Mutations in an antibody Fv against an HTH marR-type domain-containing protein

Target, from Micrococcales: MNRTDVIPSLVLSAYALGRIAAQDAGNDAPAAQWRVLSLLEQAGSRRVGELAAAARTTQPGMTRLLGGLEREGLILRSPDPDDSRATVVDITAQGTSALAAWRAEFRDTLAPRFAALDDEEWAALTRAAEILAAHTATDRTGEPR

Starting Fv, numbered sequentially along each chain: VH: EVQLQESGAELMKPGASVKISCKATGYSIEDDVIEWIKQRPGHSLEWIGEIILEYGKFYYNEKVKGKVTFTADASSNTAYMQLSSLTSEDSAVYYCARRGFTYRYWGQGTTLTVSS VL: DIELTQSPATLSVTPGDSVSLSCRASQSVSNRLHWYQQKSHESPRLLIKYASGLFSGIPSRFSGSGSGTDFTLSINSVETEDFGVYFCQQNKRPPITFGGGTKLDIK

Predicted complex (target, then binder):
């Protein structure tokens, strides 16, 4: 494989794995939901605008997503104590549990596809994941294992 | 393969404490949600709480506040649940289970009998 | 909390009969309703995920249907190994809850 094809190939394969995990799990929740919960768990309480910026989406889109999450009890919204015009978002215990459950489900759904890999193959995947994590601009939605 | 092995059956007196273990093999407990579930004879499954080592969180059902304490030992890949001040109401089978969106992996259950 | 009501509480059948077990949710859970089997003195076993998805290794005589609030587990031609208790479980809204169970009994 040409060096110029390696990164595009990894990206296409990662998309395919993500789609497989979502379809096999049967989960109808938007993928952006898990990104938001991950950002909150990692960074703590954030303003709505900060979340929209970190997720690279619009503030109206983020507000709509947060409404759904709050209805499910996964986050809480409250006025910022330093600026009552701003809204602060906190992950709830139920949100942290749902995020952890999603990560566990993702691993379980994909694990059979990789059951026959040897130690060298796992080392290569681990190294690739580390390299990609070091060179991505913002997201820390998962850690290599 | 993922397996959860619990400690053996316990016969205890009222007022005592007991510690039930759940040893995982095939996966790291640091990557998973481990839940504890109680089942009294003739009753449905009742959630006790969960250990989420990945995020450093331990969550308990409010009904068991003060009775149940979770601990974990990552080096032995083992989760623990301690029950204190035992009463006959604590007599049940206790399961540990690994949870994603569903409960795919269960321990074999630990039968706790509390009698005077 | 979403309440799951299972019916009947007990169902007595002969091997070879076909049966249907009901689970009704107090509010919509969309397709996020799962079925477990618990045989005497054993831990629960996942049978059906997301209303109708047969879990790996489960015999095809088991099937699930429904969405929203009404769900059915069907067993076509019950075998002697199928006797036990069946639970439904939802994960649409926290907290996760279980139904009270249906006991499938011989005769």
């Amino acid at each position: 494989m040409n060096r110029t094809d390696v990164i595009p190939s990894l990206v296409l394969s990662a998309y395919a794995l993500g789609r497989i995990a979502a379809q096999d799990a049967g989960n109808d929740a938007p993928a952006a939901q898990w990104r938001v919960l991950s950002l909150l768990e990692q960074a703590g309480s954030r303003r709505v605008g900060e979340l929209a910026a970190a997720a690279r989406t619009t503030q109206p889109g983020m507000t709509r997503l947060l409404g759904g999450l709050e209805r499910e009890g996964l986050i809480l919204r409250s006025p910022d104590p330093d600026d009552s015009r701003a809204t602060v978002v906190d992950i709830t215990a139920q949100g942290t549990s749902a995020l952890a459950a999603w990560r566990a489900e993702f691993r379980d759904t994909l694990a059979p596809r990789f059951a026959a890999l040897d130690d060298e193959e796992w080392a290569a995947l681990t190294r690739a994941a580390e390299i990609l994590a070091a060179h991505t601009a913002t997201d820390r939605t998962g850690e290599p294992r | 393969e993922v397996q959860l092995q619990e400690s053996g059956a316990e016969l205890m007196k009222p007022g005592a404490s007991v510690k039930i273990s759940c040893k995982a093999t095939g996966y790291s407990i640091e990557d998973d949600v481990i839940e504890w579930i109680k089942q009294r004879p003739g009753h449905s499954l009742e959630w006790i709480g969960e250990i989420i080592l990945e995020y450093g969180k331990f969550y308990y059902n409010e009904k068991v506040k003060g009775k149940v304490t979770f601990t974990a030992d990552a080096s032995s890949n083992t989760a623990y649940m301690q029950l204190s001040s035992l009463t006959s109401e604590d007599s049940a089978v206790y399961y540990c289970a690994r949870r994603g969106f569903t409960y795919r992996y269960w321990g074999q259950g630990t039968t706790l009998t509390v009698s005077s | 909390d979403i309440e799951l009501t299972q019916s009947p509480a007990t169902l007595s059948v002969t091997p070879g009969d076909s049966v249907s077990l009901s689970c009704r949710a107090s509010q919509s859970v969309s397709n996020r309703l799962h079925w477990y089997q618990q045989k005497s003195h054993e831990s629960p076993r996942l049978l059906i995920k997301y209303a109708s998805g047969l879990f790996s290794g489960i015999p095809s005589r088991f099937s699930g249907s429904g969405s929203g609030t009404d769900f059915t587990l069907s067993i076509n031609s019950v075998e002697t190994e199928d006797f036990g208790v069946y639970f439904c479980q939802q994960n649409k809204r926290p907290p996760i809850t279980f139904g009270g169970g249906t006991k499938l009994d011989i005769k």

None of these antibodies has been made or tested, and all structures and binding effects are computed predictions.

1. Heavy-chain V33N and R99Y together are predicted to improve binding. Y99 trades the arginine's hydrogen bond to target S97 for contact with target A101, a small nonpolar residue suited to an aromatic ring. N33 only grazes target A104, whereas valine lay against A100. Heavy-chain D32 also gains a salt bridge to target R107. Neither mutation can be credited alone, and the pair becomes the reference.

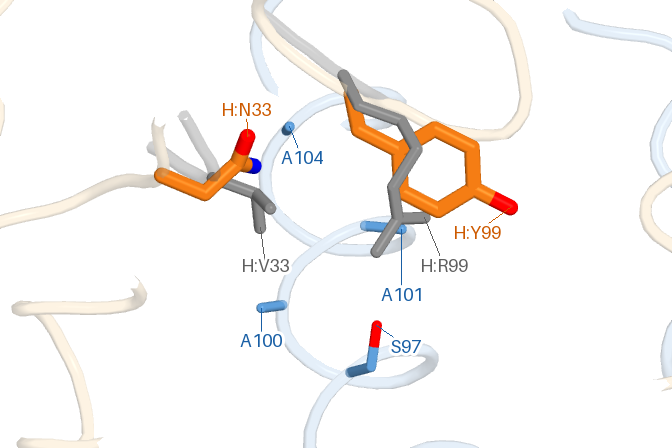
Heavy-chain V33N and R99Y near target S97, A100, A101 and A104, with old side chains gray, new ones orange and target residues blue. These views use one predicted model apiece and draw its polar contacts as dashes; the text follows the consensus of the predictions, so the two can differ.

2. Combining heavy-chain F101T with light-chain P94I is predicted to impair binding. In CDR-H3, F101 lies against target W34, A98, A101, W102 and E105. Threonine hydrogen-bonds to E105 but loses A98 and both tryptophans, which probably outweighs the wider contact made by I94. The reference is unchanged.

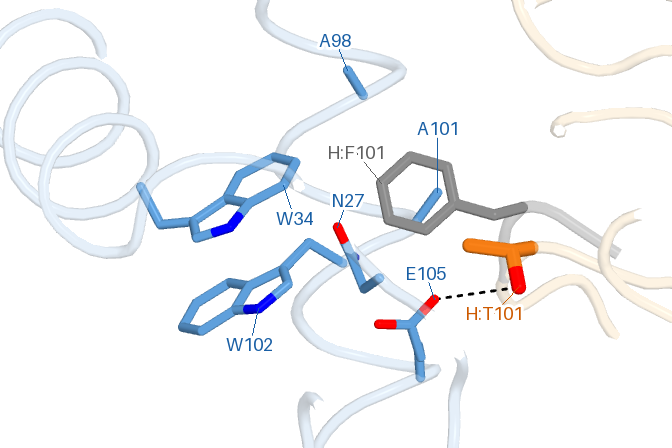
Heavy-chain F101T with target W34, A98, A101, W102 and E105.

3. Heavy-chain F101W with light-chain R93D is predicted to be harmful. The larger ring keeps most of the phenylalanine's partners but misses target W34. D93 loses the hydrogen bond to the target R71 backbone, and light-chain salt bridges to target D28 and E72 disappear. Either mutation could be responsible, and neither is kept.

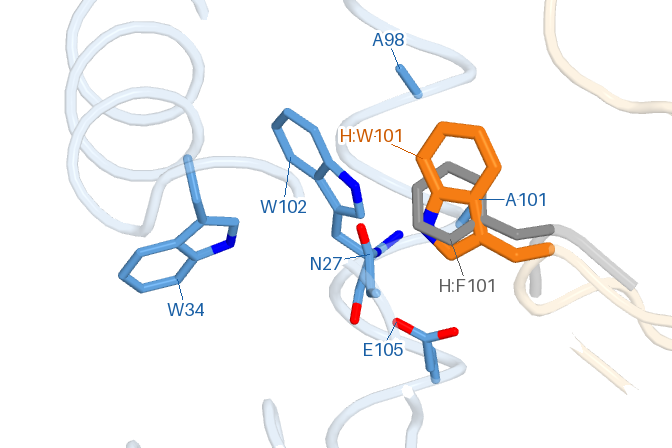
Heavy-chain F101W with target W34, A98, W102 and E105.

4. The pairing of heavy-chain D31N and light-chain P94I is predicted to be helpful. Position 31 keeps its backbone hydrogen bond to target R107. In CDR-L3, proline touched only target Q94, while isoleucine also reaches A93 and S97. It also forms a backbone hydrogen bond to Q94, plausibly through the amide hydrogen that proline lacks. These gains may explain the result, although D31N could contribute. This variant becomes the reference.

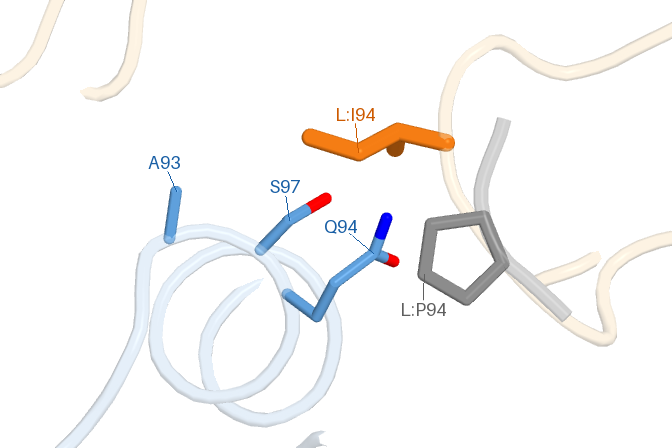
Light-chain P94I with target A93, Q94 and S97, the old binder overlaid on the new pose.

5. Heavy-chain E54G and R104Y are predicted to impair binding and are not retained. Glycine removes the CDR-H2 carboxylate that paired with target R103 and R107. Y104 makes no lasting contact, whereas arginine rested against target D108 and hydrogen-bonded to its backbone. Both positions thus lose a charge complementary to the nearby target surface.

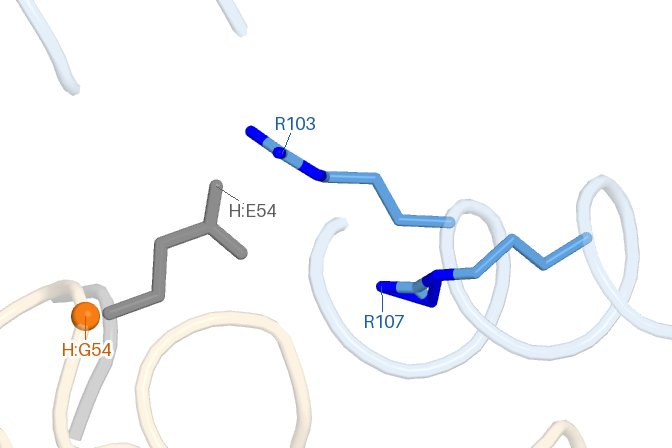
Heavy-chain E54G with target R103 and R107.

6. Light-chain Y50E with R93E is predicted to impair binding severely. In CDR-L2, Y50 covers target A25, G26, N27 and E105 and hydrogen-bonds to N27 and E105. Glutamate merely brushes G26 and may be repelled by E105. Position 93 has only marginal contact before and after, making Y50E the likelier cause. The reference stands.

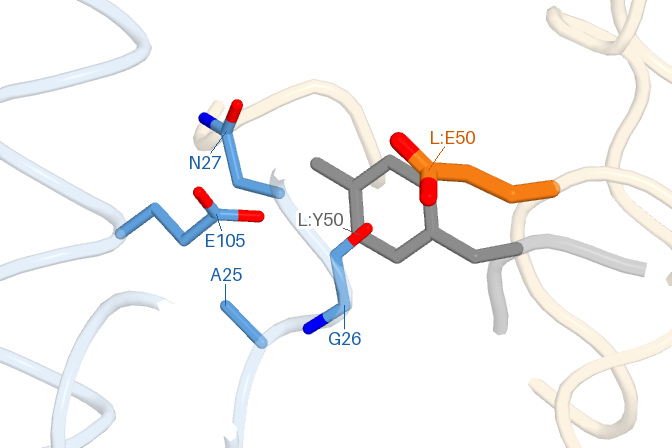
Light-chain Y50E with target A25, G26, N27 and E105.

7. Heavy-chain N33M plus light-chain Y50T is predicted to be harmful. Methionine gains contact with target A100 and A101. Threonine hydrogen-bonds to the target A25 backbone and touches G26, but appears too short to bridge N27 and E105. Heavy-chain F101 also loses target W34 and A98. Both mutations are dropped.

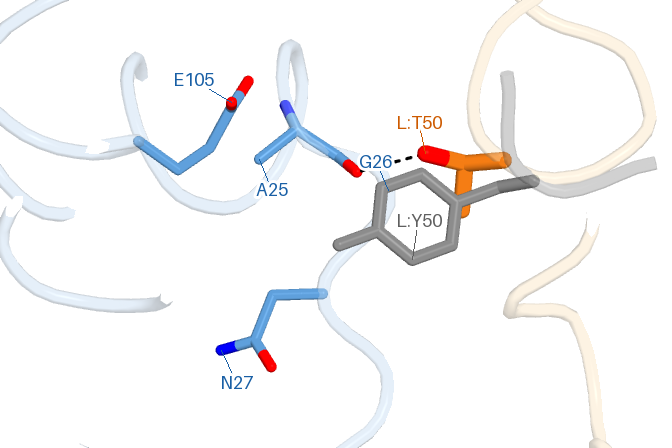
Light-chain Y50T with target A25, G26, N27 and E105.

8. Together, heavy-chain N33Y and E50T are predicted to be very harmful. T50 loses the glutamate's hydrogen bond to target S97, but Y33 supplies its own and meets target A100 and A101. Heavy-chain contacts with target R103 and A104 are reduced, yet these changes do not readily explain so large an effect. The reference is retained.

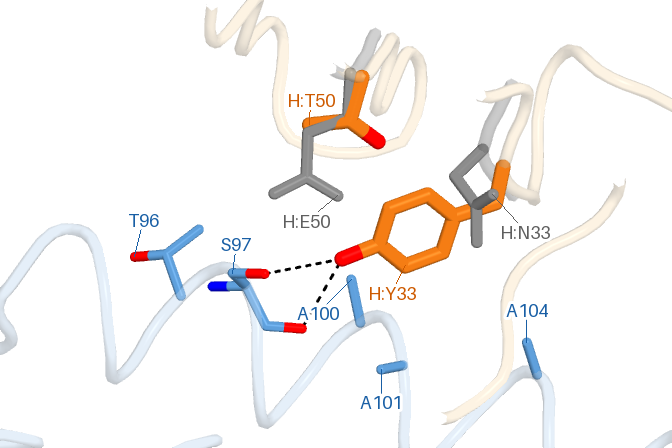
Heavy-chain N33Y and E50T with target S97, A100 and A101.

9. Heavy-chain Y55A with F101T is predicted to impair binding greatly. In CDR-H2, Y55 spreads across target E41, T96, L99 and A100, whereas alanine scarcely reaches E41 and T96. T101 again hydrogen-bonds to target E105 while losing W34, A98 and W102. Removing both rings probably leaves much nonpolar surface uncovered, and the variant is discarded.

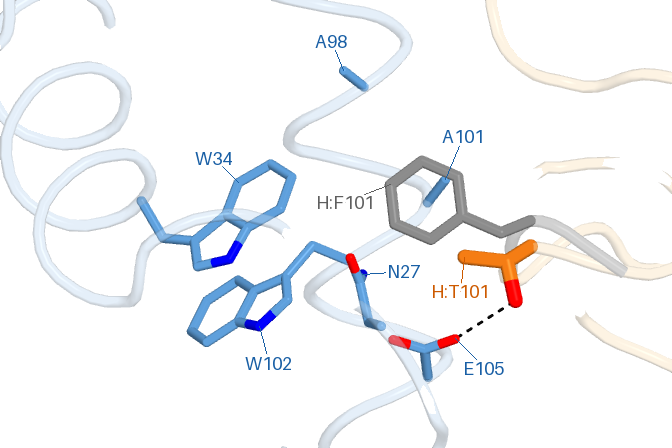
Heavy-chain F101T with target W34, A98, W102 and E105.

10. Heavy-chain Y55F and light-chain Y50F, each removing a hydroxyl, are jointly predicted to be harmful. F55 preserves the tyrosine's contacts. F50 still touches target G26 and N27 but loses A25, E105 and the hydrogen bonds. This points to the light-chain hydroxyl as the more important, although neither mutation is tested alone. The reference keeps both tyrosines.

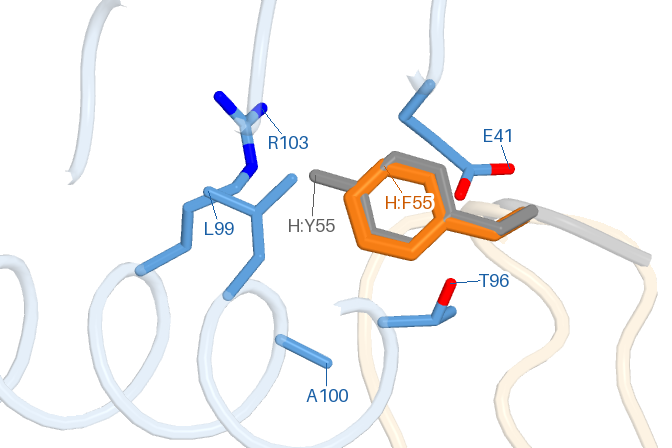
Heavy-chain Y55F with target E41, T96, L99 and A100.

11. For heavy-chain R104E with Y105T, the prediction is strongly impaired binding. E104 replaces the arginine's contact and hydrogen bond at target D108 with a nearby like charge, which is probably repulsive. T105 loses only a glancing contact with D108, while heavy-chain D32 loses its salt bridge to target R107. Neither mutation is carried forward.

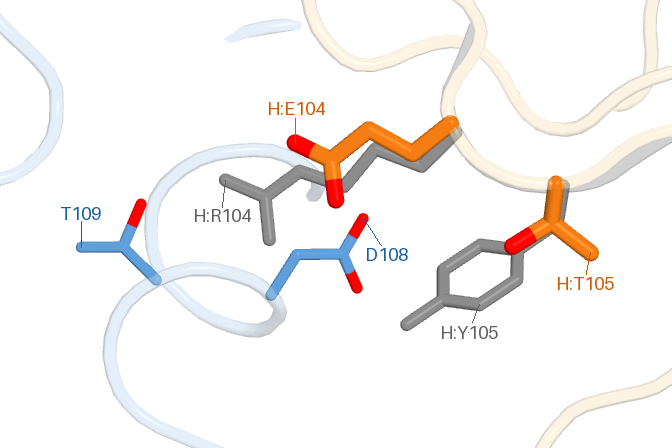
Heavy-chain R104E and Y105T with target D108 and T109.

12. Heavy-chain Y99P and F101I are predicted to be highly harmful. Proline gives up target A101 and may distort CDR-H3. Isoleucine retains target A101 and E105 but not W34, A98 or W102, suggesting that hydrophobicity alone cannot replace the ring's reach. The reference stays in place.

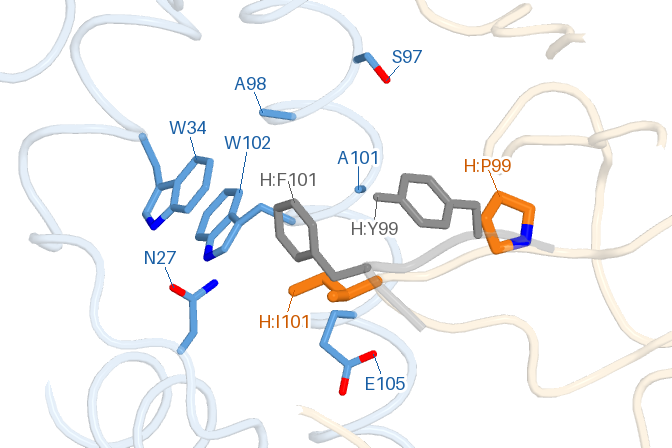
Heavy-chain Y99P and F101I with target W34, A98, A101, W102 and E105.

13. The variant carrying heavy-chain Y55A and F101V is predicted to impair binding sharply. Alanine holds only target E41 and valine only target E105, so the nonpolar contacts of both rings vanish. As in variant 9, small side chains seem unable to cover these patches, and the pair is set aside.

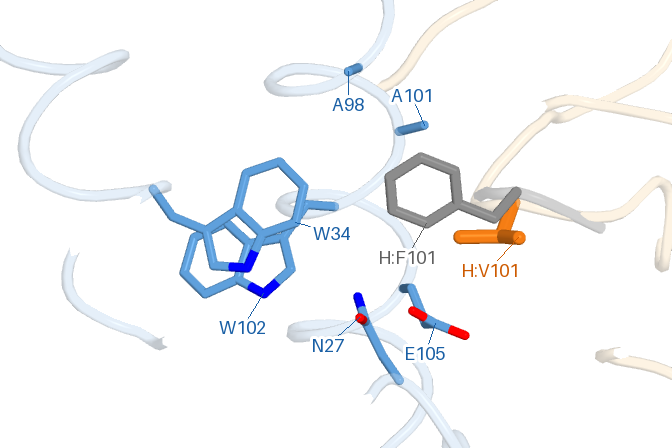
Heavy-chain F101V with target W34, A98, A101, W102 and E105.

14. Heavy-chain Y55D with Y59M is predicted to be harmful. Aspartate only skims target T96 and seems ill suited to a site bordered by nonpolar L99 and acidic E41. M59 keeps target A93 and gains Q94 but loses T96 and S97. New hydrogen bonds from heavy-chain N33 to target S97 apparently do not compensate, and the reference remains.

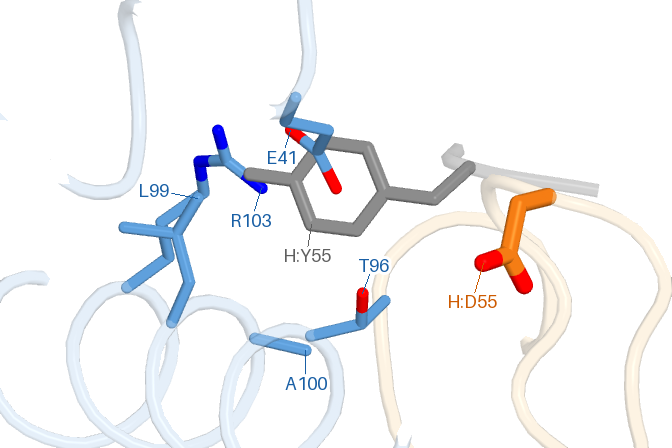
Heavy-chain Y55D with target E41, T96, L99 and A100.

15. Heavy-chain Y99V and Y105N are predicted to impair binding substantially and are not kept. Valine loses target A101, and asparagine loses a faint contact with target D108. Heavy-chain F101 also leaves target A98, although heavy-chain R104 gains a salt bridge to D108. The lost contacts seem modest for the outcome, so the tyrosines may also support the shape of CDR-H3.

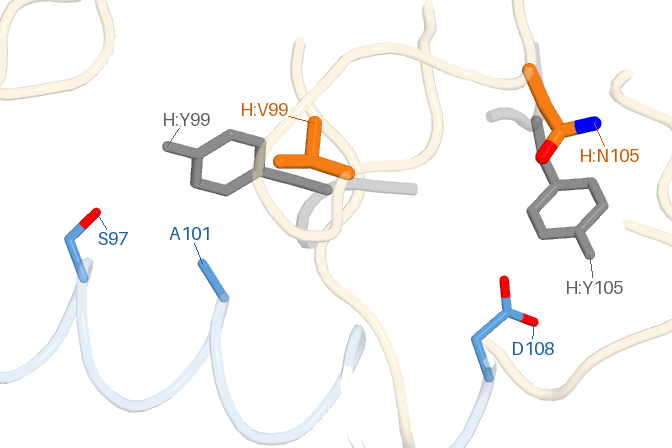
Heavy-chain Y99V and Y105N with target S97, A101 and D108.

The best design is variant 4, with heavy-chain D31N, V33N and R99Y and light-chain P94I. It has a confidently modelled interface and is predicted to bind far better than the starting Fv.

Final Fv: VH: EVQLQESGAELMKPGASVKISCKATGYSIENDNIEWIKQRPGHSLEWIGEIILEYGKFYYNEKVKGKVTFTADASSNTAYMQLSSLTSEDSAVYYCARYGFTYRYWGQGTTLTVSS VL: DIELTQSPATLSVTPGDSVSLSCRASQSVSNRLHWYQQKSHESPRLLIKYASGLFSGIPSRFSGSGSGTDFTLSINSVETEDFGVYFCQQNKRIPITFGGGTKLDIK

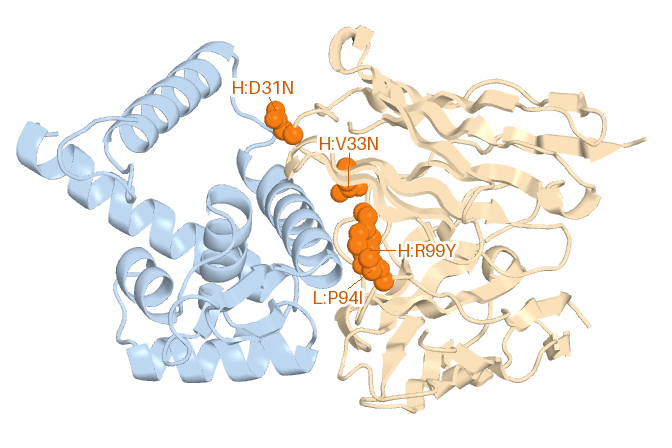
The final complex, with the target pale blue, the binder pale orange and side chains that differ from the start as orange spheres.

Although every variant pairs two mutations, the predictions broadly favor aromatic cover of the target's helical face, centered on A93 to D108. They favor heavy-chain F101 against target W34 and W102, a ring at heavy-chain 55 over target L99 and A100, and heavy-chain Y99 against target A101. Light-chain 50 is best served by tyrosine, which hydrogen-bonds to target N27 and E105, and light-chain 94 by isoleucine rather than proline beside target Q94.

Around these contacts, the predictions favor complementary polar groups: acidic heavy-chain D32 and E54 toward target R107 and R103, basic heavy-chain R98 and R104 toward target D108, and heavy-chain E50 bonded to target S97. They disfavor replacing the interface rings with small or aliphatic side chains, and placing acidic residues beside target E105 or D108.